# Designing a minibinder against a DUF2325 protein

The site on this DUF2325 domain-containing protein from Bacillales posed a mixed chemical problem. A helix and a strand offered methionine and tyrosine side chains for burial, while the adjoining loops presented serines, backbone groups and charges of both signs. A binder had to cover the nonpolar surface without leaving polar groups short of partners.

Target sequence: MKKIAIIGGDNQKGYNKKFKAFDCEVKYHDGRMKRTGVKNYFGNLLKDVDCVILILSAVSHGTMYAVKEVATDLGIKVVYQRSKGISGVVQAVHDNVAFY

Starting binder, 93 residues: SSSVLLGLSLEELEEYLAEQGFDENDEEAQDYFNPEDEKDVDIEKDLAFLREILEQNGFSPKVIERYLSLRRSFLESGDPKYAFLLKQLMDSQ

Here is the predicted structure of the unmutated complex.
């Protein structure tokens, strides 16, 4: 079973439902974060995911840089995705995550 | 529409903000662009990284240049009008 993080986008339930059909666990964050504790928070969120999908239109720059730094430290790929739509996010995962 | 944001001078942007009812206390844009969270940002590294990821995602050169210009103004001034404009431009895409 693959685990992905989706950072941003407003449709956590839609993401969870869609990726459950692919036997994929979603870890979600809404992309809005103030500064304190950000690195520790994302360290715990991302520590065992296979890939991070970061939705450019829906994240603060502070969140983006915190995620980028943490993912680099953990050796996890970050995919910078333009659209928050479910179909676009699914395509980004299929293009960047091997399920076999 | 994003075409208005792409064509405006600085003076015209101020008039545009007045027409849009800009409120410097607008918390929604500041959830995305908050100067206290970004005061240590290396401006040139930030702009170079943003250019790269925006190009990789198929944003037009005109949108990229306006976004980077507004982003620089935001990082240099901390003025919430640039946070509002950045959010408006990105939402239009």
């Amino acid at each position: 079973m693959k685990k992905i993080a989706i950072i941003g986008g407003d449709n956590q339930k839609g993401y969870n439902k869609k990726f459950k059909a692919f036997d994929c666990e979603v870890k979600y964050h809404d992309g809005r974060m103030k500064r304190t504790g950000v690195k520790n928070y994302f360290g715990n969120l991302l520590k065992d995911v296979d890939c991070v999908i970061l939705i450019l239109s829906a994240v603060s720059h502070g969140t983006m840089y915190a995620v980028k730094e943490v993912a680099t430290d953990l050796g996890i790929k970050v995919v910078y995705q333009r659209s928050k739509g479910i179909s676009g996010v699914v395509q980004a995962v299929h293009d960047n995550v091997a399920f076999y | 529409s994003s075409s208005v944001l792409l064509g405006l001078s600085l003076e015209e942007l101020e008039e545009y903000l007045a027409e849009q009812g800009f409120d410097e206390n607008d918390e929604e844009a500041q959830d995305y662009f908050n100067p206290e969270d970004e005061k240590d940002v290396d401006i040139e590294k930030d702009l170079a990284f943003l250019r790269e990821i925006l190009e990789q995602n198929g944003f037009s050169p005109k949108v990229i240049e306006r976004y980077l210009s507004l982003r620089r103004s935001f990082l240099e001034s901390g003025d919430p009008k640039y946070a509002f404009l950045l959010k408006q431009l990105m939402d239009s895409q």

All structures and outcomes here were computed, and none was tested in the laboratory.

At the start, the binder's third helix laid F49 and I53 against target M64 and Y80. Binder loop residue Y32 rested on target R32 and A58 to S60, while binder F33, L50, Y67 and R71 surrounded target H61. Every substitution below is in the binder, and each design was made from the running best and compared with it.

## The third helix and its flanking loops

With F59Q, predicted affinity fell. The phenylalanine had lain against target R82, which the glutamine only grazed, and binder N57 lost touch with target L56. A flat ring probably covered the arginine better than a flexible amide.

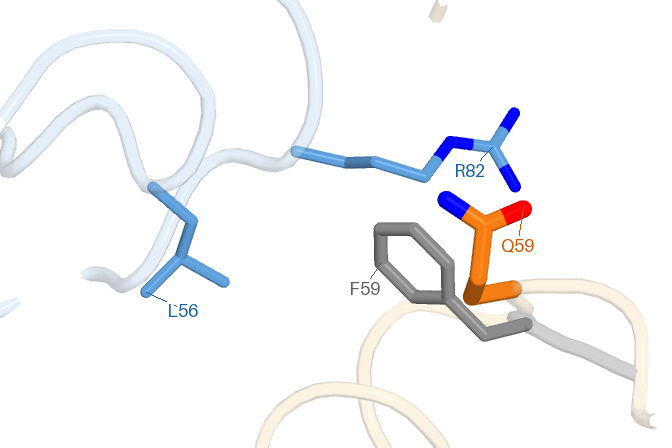
F59Q beside target L56 and R82, with the old side chain gray, the new one orange and target residues blue. Each close-up shows one of several predicted models, with close polar atoms joined by dashes; the text follows the consensus of the predictions, so the two can differ.

E38F, F49L and R71K together sent computed binding down. Binder F49 had touched target M64, Y65, K68 and Y80, and binder R71 had hydrogen bonded to target H61, which E38 only brushed. The variant could not be placed reliably, so the cause was unclear.

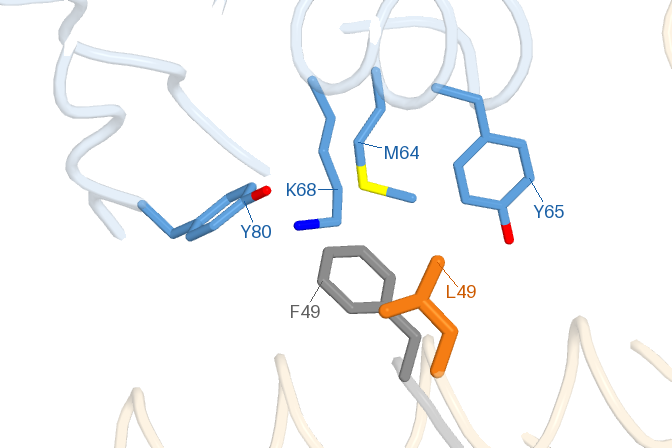
F49L with target M64, Y65, K68 and Y80.

Pairing N34W with F49L lowered predicted affinity. Binder N34 had scarcely reached target K34, and with no dependable complex, the effects of the bulky tryptophan and the smaller leucine could not be separated.

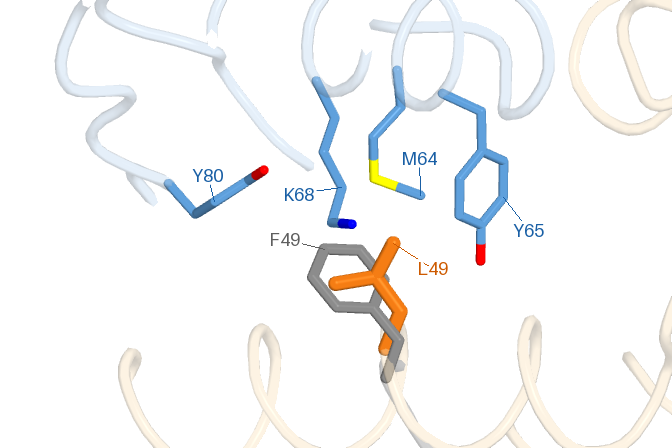
F49L, overlaid on the earlier pose, with target M64, Y65, K68 and Y80.

D40E, F49L and D91A together sent computed binding up, and this design became the running best. Binder L49 kept target Y65 and K68 but gave up M64 and Y80. Binder I53 gained target Y65 and K68 while leaving L56, suggesting that the helix had settled differently. Position 40 made no lasting contact, and position 91 skimmed target S57 before and after, so the contacts singled out no cause for the gain.

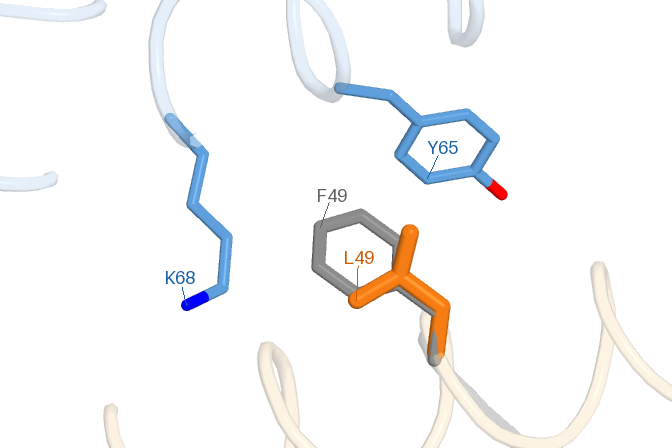
F49L with target Y65 and K68, the old binder overlaid on the new pose.

## The target's charged loops and the start of its helix

Predicted affinity fell with Y32F, P80Y and L89F. Without its hydroxyl, binder residue 32 lost a hydrogen bond to target R32, as well as contact with G31 and S60. Binder K87 also came near target R32, a possible repulsion. Positions 80 and 89 stayed off the interface, though they could have acted through the fold.

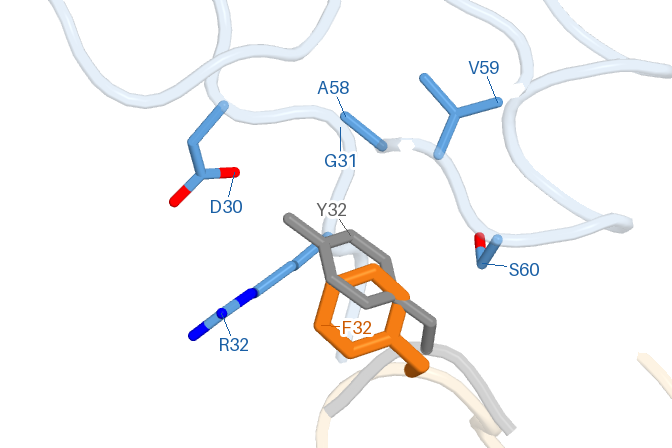
Y32F among target D30, G31, R32, A58, V59 and S60.

Predicted affinity rose with S2A and D31K, and both were carried forward. Binder D31 had formed a salt bridge with target R32, whereas the lysine formed one with target D10. Position 2 had no settled contact, making the change of charge partner the likelier cause, although it was not tested alone.

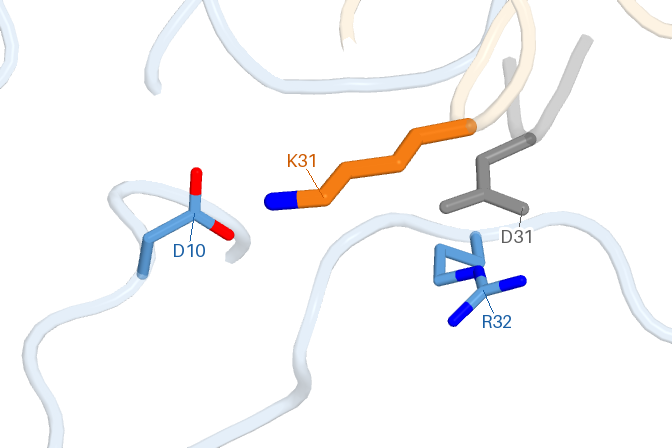
D31K with target D10 and R32.

Combining Y32F with L50N drove computed binding far down. Binder Y32 had by now been hydrogen bonding to target D10, and binder L50 had rested against target H61. No trustworthy pose emerged, but losing the hydroxyl and making a nonpolar contact polar were both plausible costs.

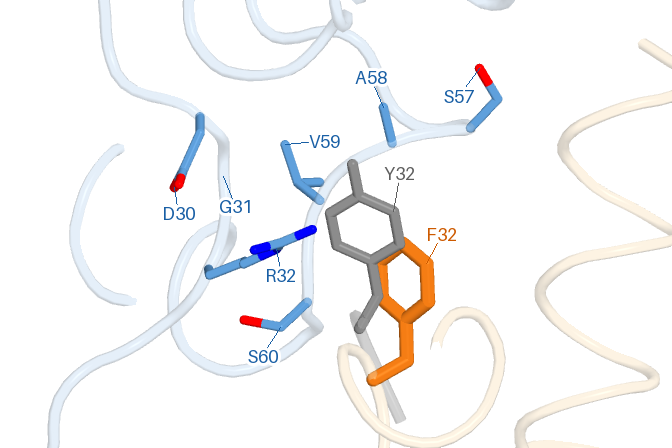
Y32F among target D30 to R32 and S57 to S60.

Under L5I, Y32F and E38F, predicted affinity fell steeply. Target D10 lost both its hydrogen bond from binder Y32 and its salt bridge with binder K31. A new bridge from binder E28 to target R32 apparently did not compensate. Binder F38 hardly met target M33, and position 5 remained out of contact.

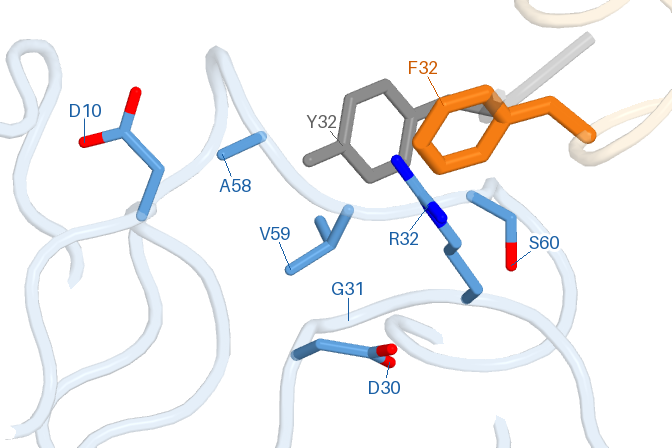
Y32F with target D10, D30 to R32 and A58 to S60.

L50F with R71I took computed binding down sharply. Both original residues had touched target H61, the arginine through a hydrogen bond that isoleucine's side chain cannot make. The larger ring may also have crowded the histidine, but the placement was too uncertain to tell.

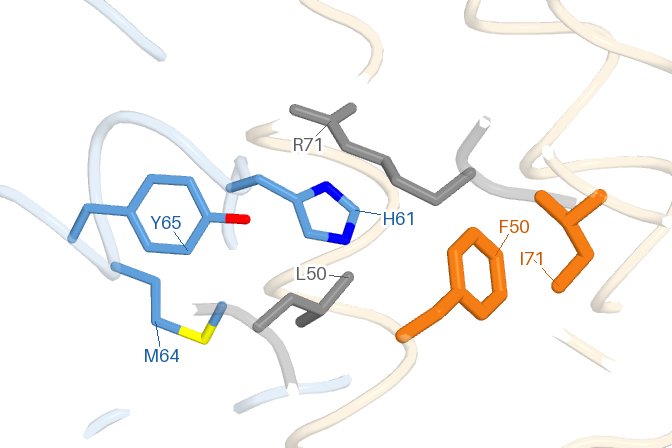
L50F and R71I, overlaid on the earlier pose, with target H61, M64 and Y65.

## From the target's strand to its serine loop

N57W alone produced a large fall in predicted affinity. Binder N57 had touched target Y80 and bonded through its backbone to R82. The tryptophan spread over target L56, Y80 and R82, but the pose shifted and binder K31 and Y32 both let go of target D10. Accommodating the big ring seems to have cost more elsewhere than it gained locally.

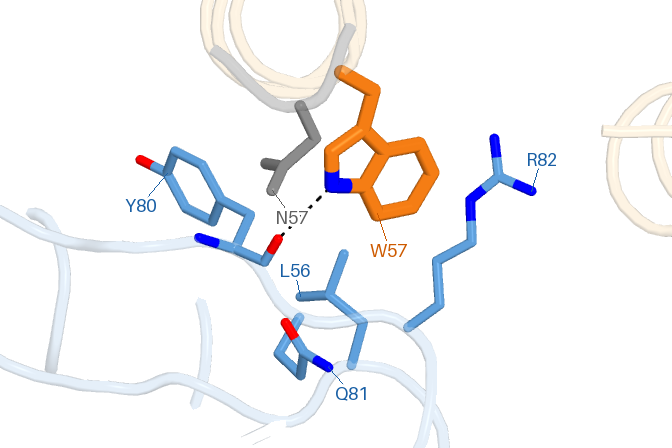
N57W with target L56, Y80, Q81 and R82, the old binder overlaid on the new pose.

F33D alone raised predicted affinity and entered the running best. The phenylalanine had simply leaned on target H61. The aspartate hydrogen bonded to both the backbone and side chain of that histidine and touched target S60. Binder K87 also gained bonds to the backbone of target L56 and V59, while binder R71 lost its bond to H61. A carboxylate probably suited this spot because backbone NH groups at the start of a helix often lack partners.

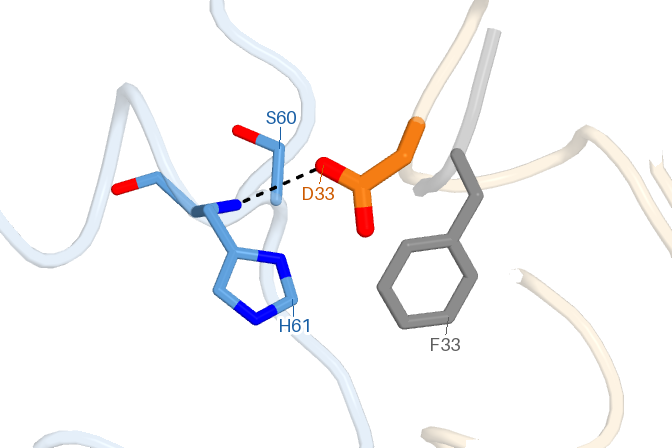
F33D with target S60 and H61.

With Y32F and E38F, computed binding held about level, and neither was kept. Binder residues 31 and 32 lost their bonds to target D10, but binder F38 settled against target M33 and G62, and binder D37 formed a salt bridge with target R35. These gains may have offset the losses.

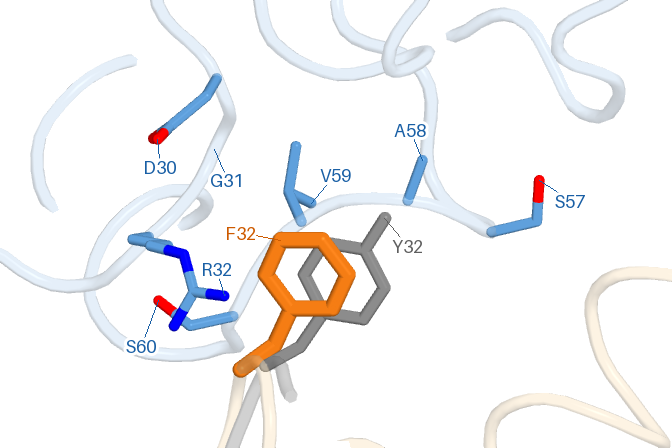
Y32F beside target D30 to R32 and S57 to S60.

## The nonpolar patch and its polar rim

L50A, I53V and F59N lowered predicted affinity greatly. Binder residue 50 left target H61 for Y65, the shorter V53 no longer reached Y65, and N59 exchanged ring contacts with target L56 and R82 for a hydrogen bond to R82. All three removed nonpolar bulk, which new polar bonds apparently could not replace.

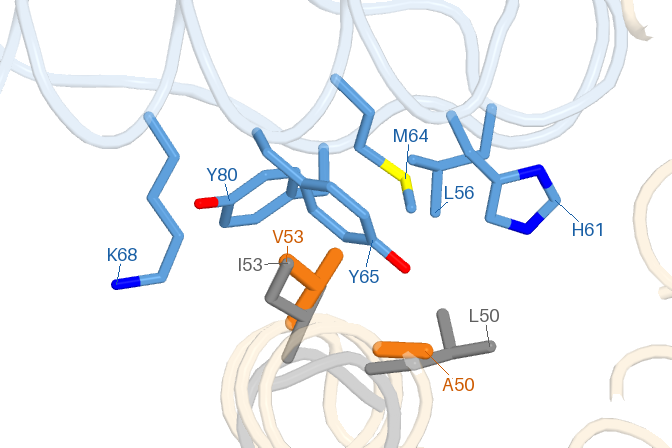
I53V and L50A with target L56, H61, M64, Y65, K68 and Y80.

Computed binding went down with Y32F and K87F. Binder K87 had donated hydrogen bonds to the backbone of target L56 and V59, whereas F87 merely brushed S57. The links from binder residues 31 and 32 to target D10 also vanished, so either substitution could have been responsible.

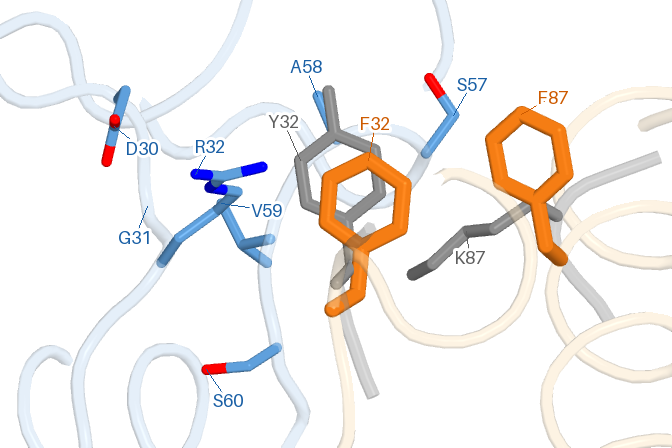
Y32F and K87F with target D30 to R32 and S57 to S60.

For D37S, I53R and G58K, predicted affinity fell a long way. Binder D37 had touched target K34, G58 had grazed target R82, and I53 had nestled among target M64, Y65, K68 and Y80. No reliable complex was obtained, though new positive charges near target K68 and R82 may have been repelled.

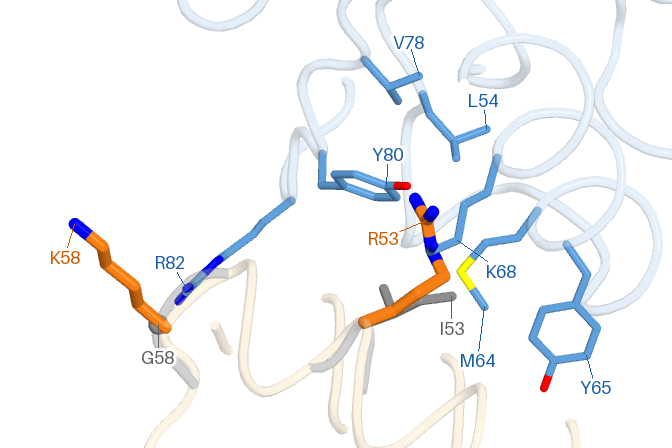
I53R and G58K, overlaid on the earlier pose, with target L54, M64, Y65, K68, V78, Y80 and R82.

L49W plus I53V brought computed binding far down. The tryptophan reached only target Y65 and K68, as leucine had, while the valine lost target M64 and Y65. Extra bulk at one turn of the binder helix seemingly could not make up for less at the next.

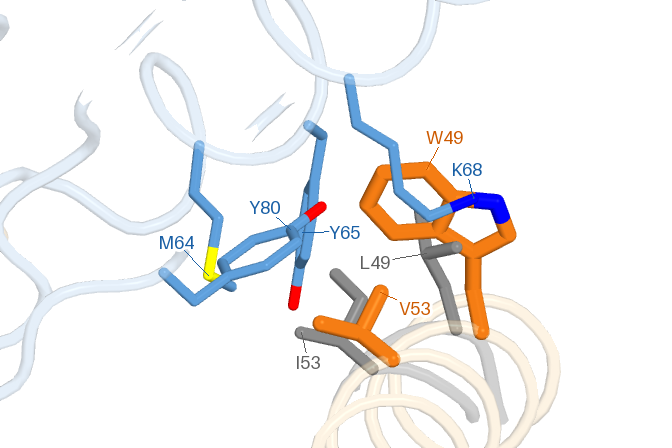
I53V and L49W with target M64, Y65, K68 and Y80.

E19N, together with the reversions D33F and L49F, made predicted affinity fall sharply. Binder residue 33 lost its hydrogen bonds to target H61, and F49 reached no more target residues than leucine, while binder I53 lost target Y65. Position 19 stayed clear of the target. The result fitted the earlier benefit of F33D but did not isolate position 49.

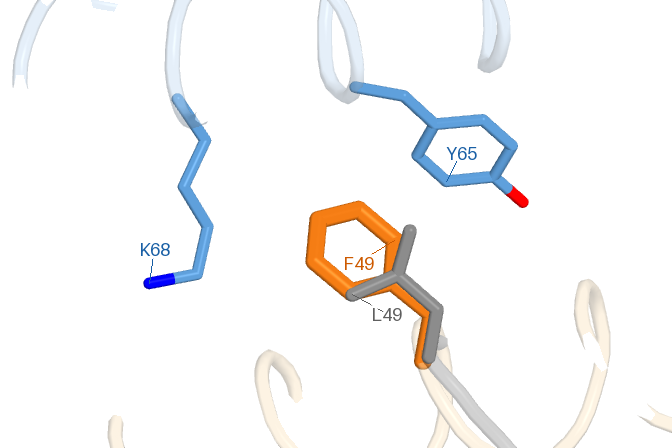
L49F with target Y65 and K68.

N57Q and F59D moved computed binding down. Binder Q57 gained target L56 and a bond to the Y80 backbone, but lost the backbone bond to R82. Binder D59 formed a salt bridge with target R82 in place of the ring's contacts with L56 and R82. As with F59Q, covering this arginine appeared preferable to offering it a polar partner.

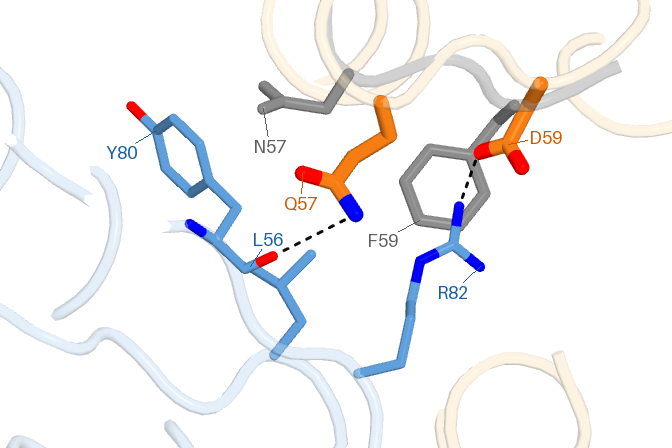
N57Q and F59D with target L56, Y80 and R82.

## The whole interface

The best design overall was the one that introduced F33D. It carried S2A, D31K, F33D, D40E, F49L and D91A, its interface was modelled with confidence, and its predicted affinity stood far above that of the start.

Final sequence: SASVLLGLSLEELEEYLAEQGFDENDEEAQKYDNPEDEKEVDIEKDLALLREILEQNGFSPKVIERYLSLRRSFLESGDPKYAFLLKQLMASQ

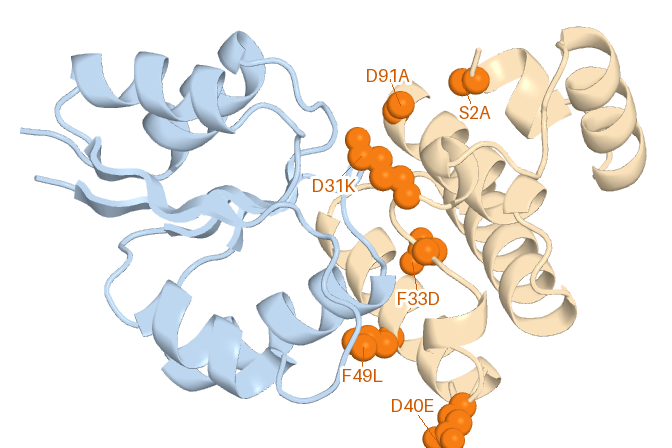
The final complex, with the target pale blue, the binder pale orange and side chains that differ from the start as orange spheres.

The predictions favored medium-sized nonpolar side chains on the binder's third helix: I53 against target M64, Y65, K68 and Y80, with L49 beside it and L50 on target H61. Binder F59 supplied an aromatic cover for target L56 and R82. Binder D46, Y67 and M90 also made contacts but were never varied.

Around that patch, the predictions favored specific polar partners. The clearest was binder D33, bonding to target H61. Less directly supported were binder K31 and Y32 at target D10, and binder K87 as a donor to the target's loop backbone. Designs fared worse in computed binding when they shrank or charged position 53, replaced L50, made position 59 polar or enlarged position 57, although most carried other substitutions too. No design lacking the Y32 hydroxyl raised predicted affinity.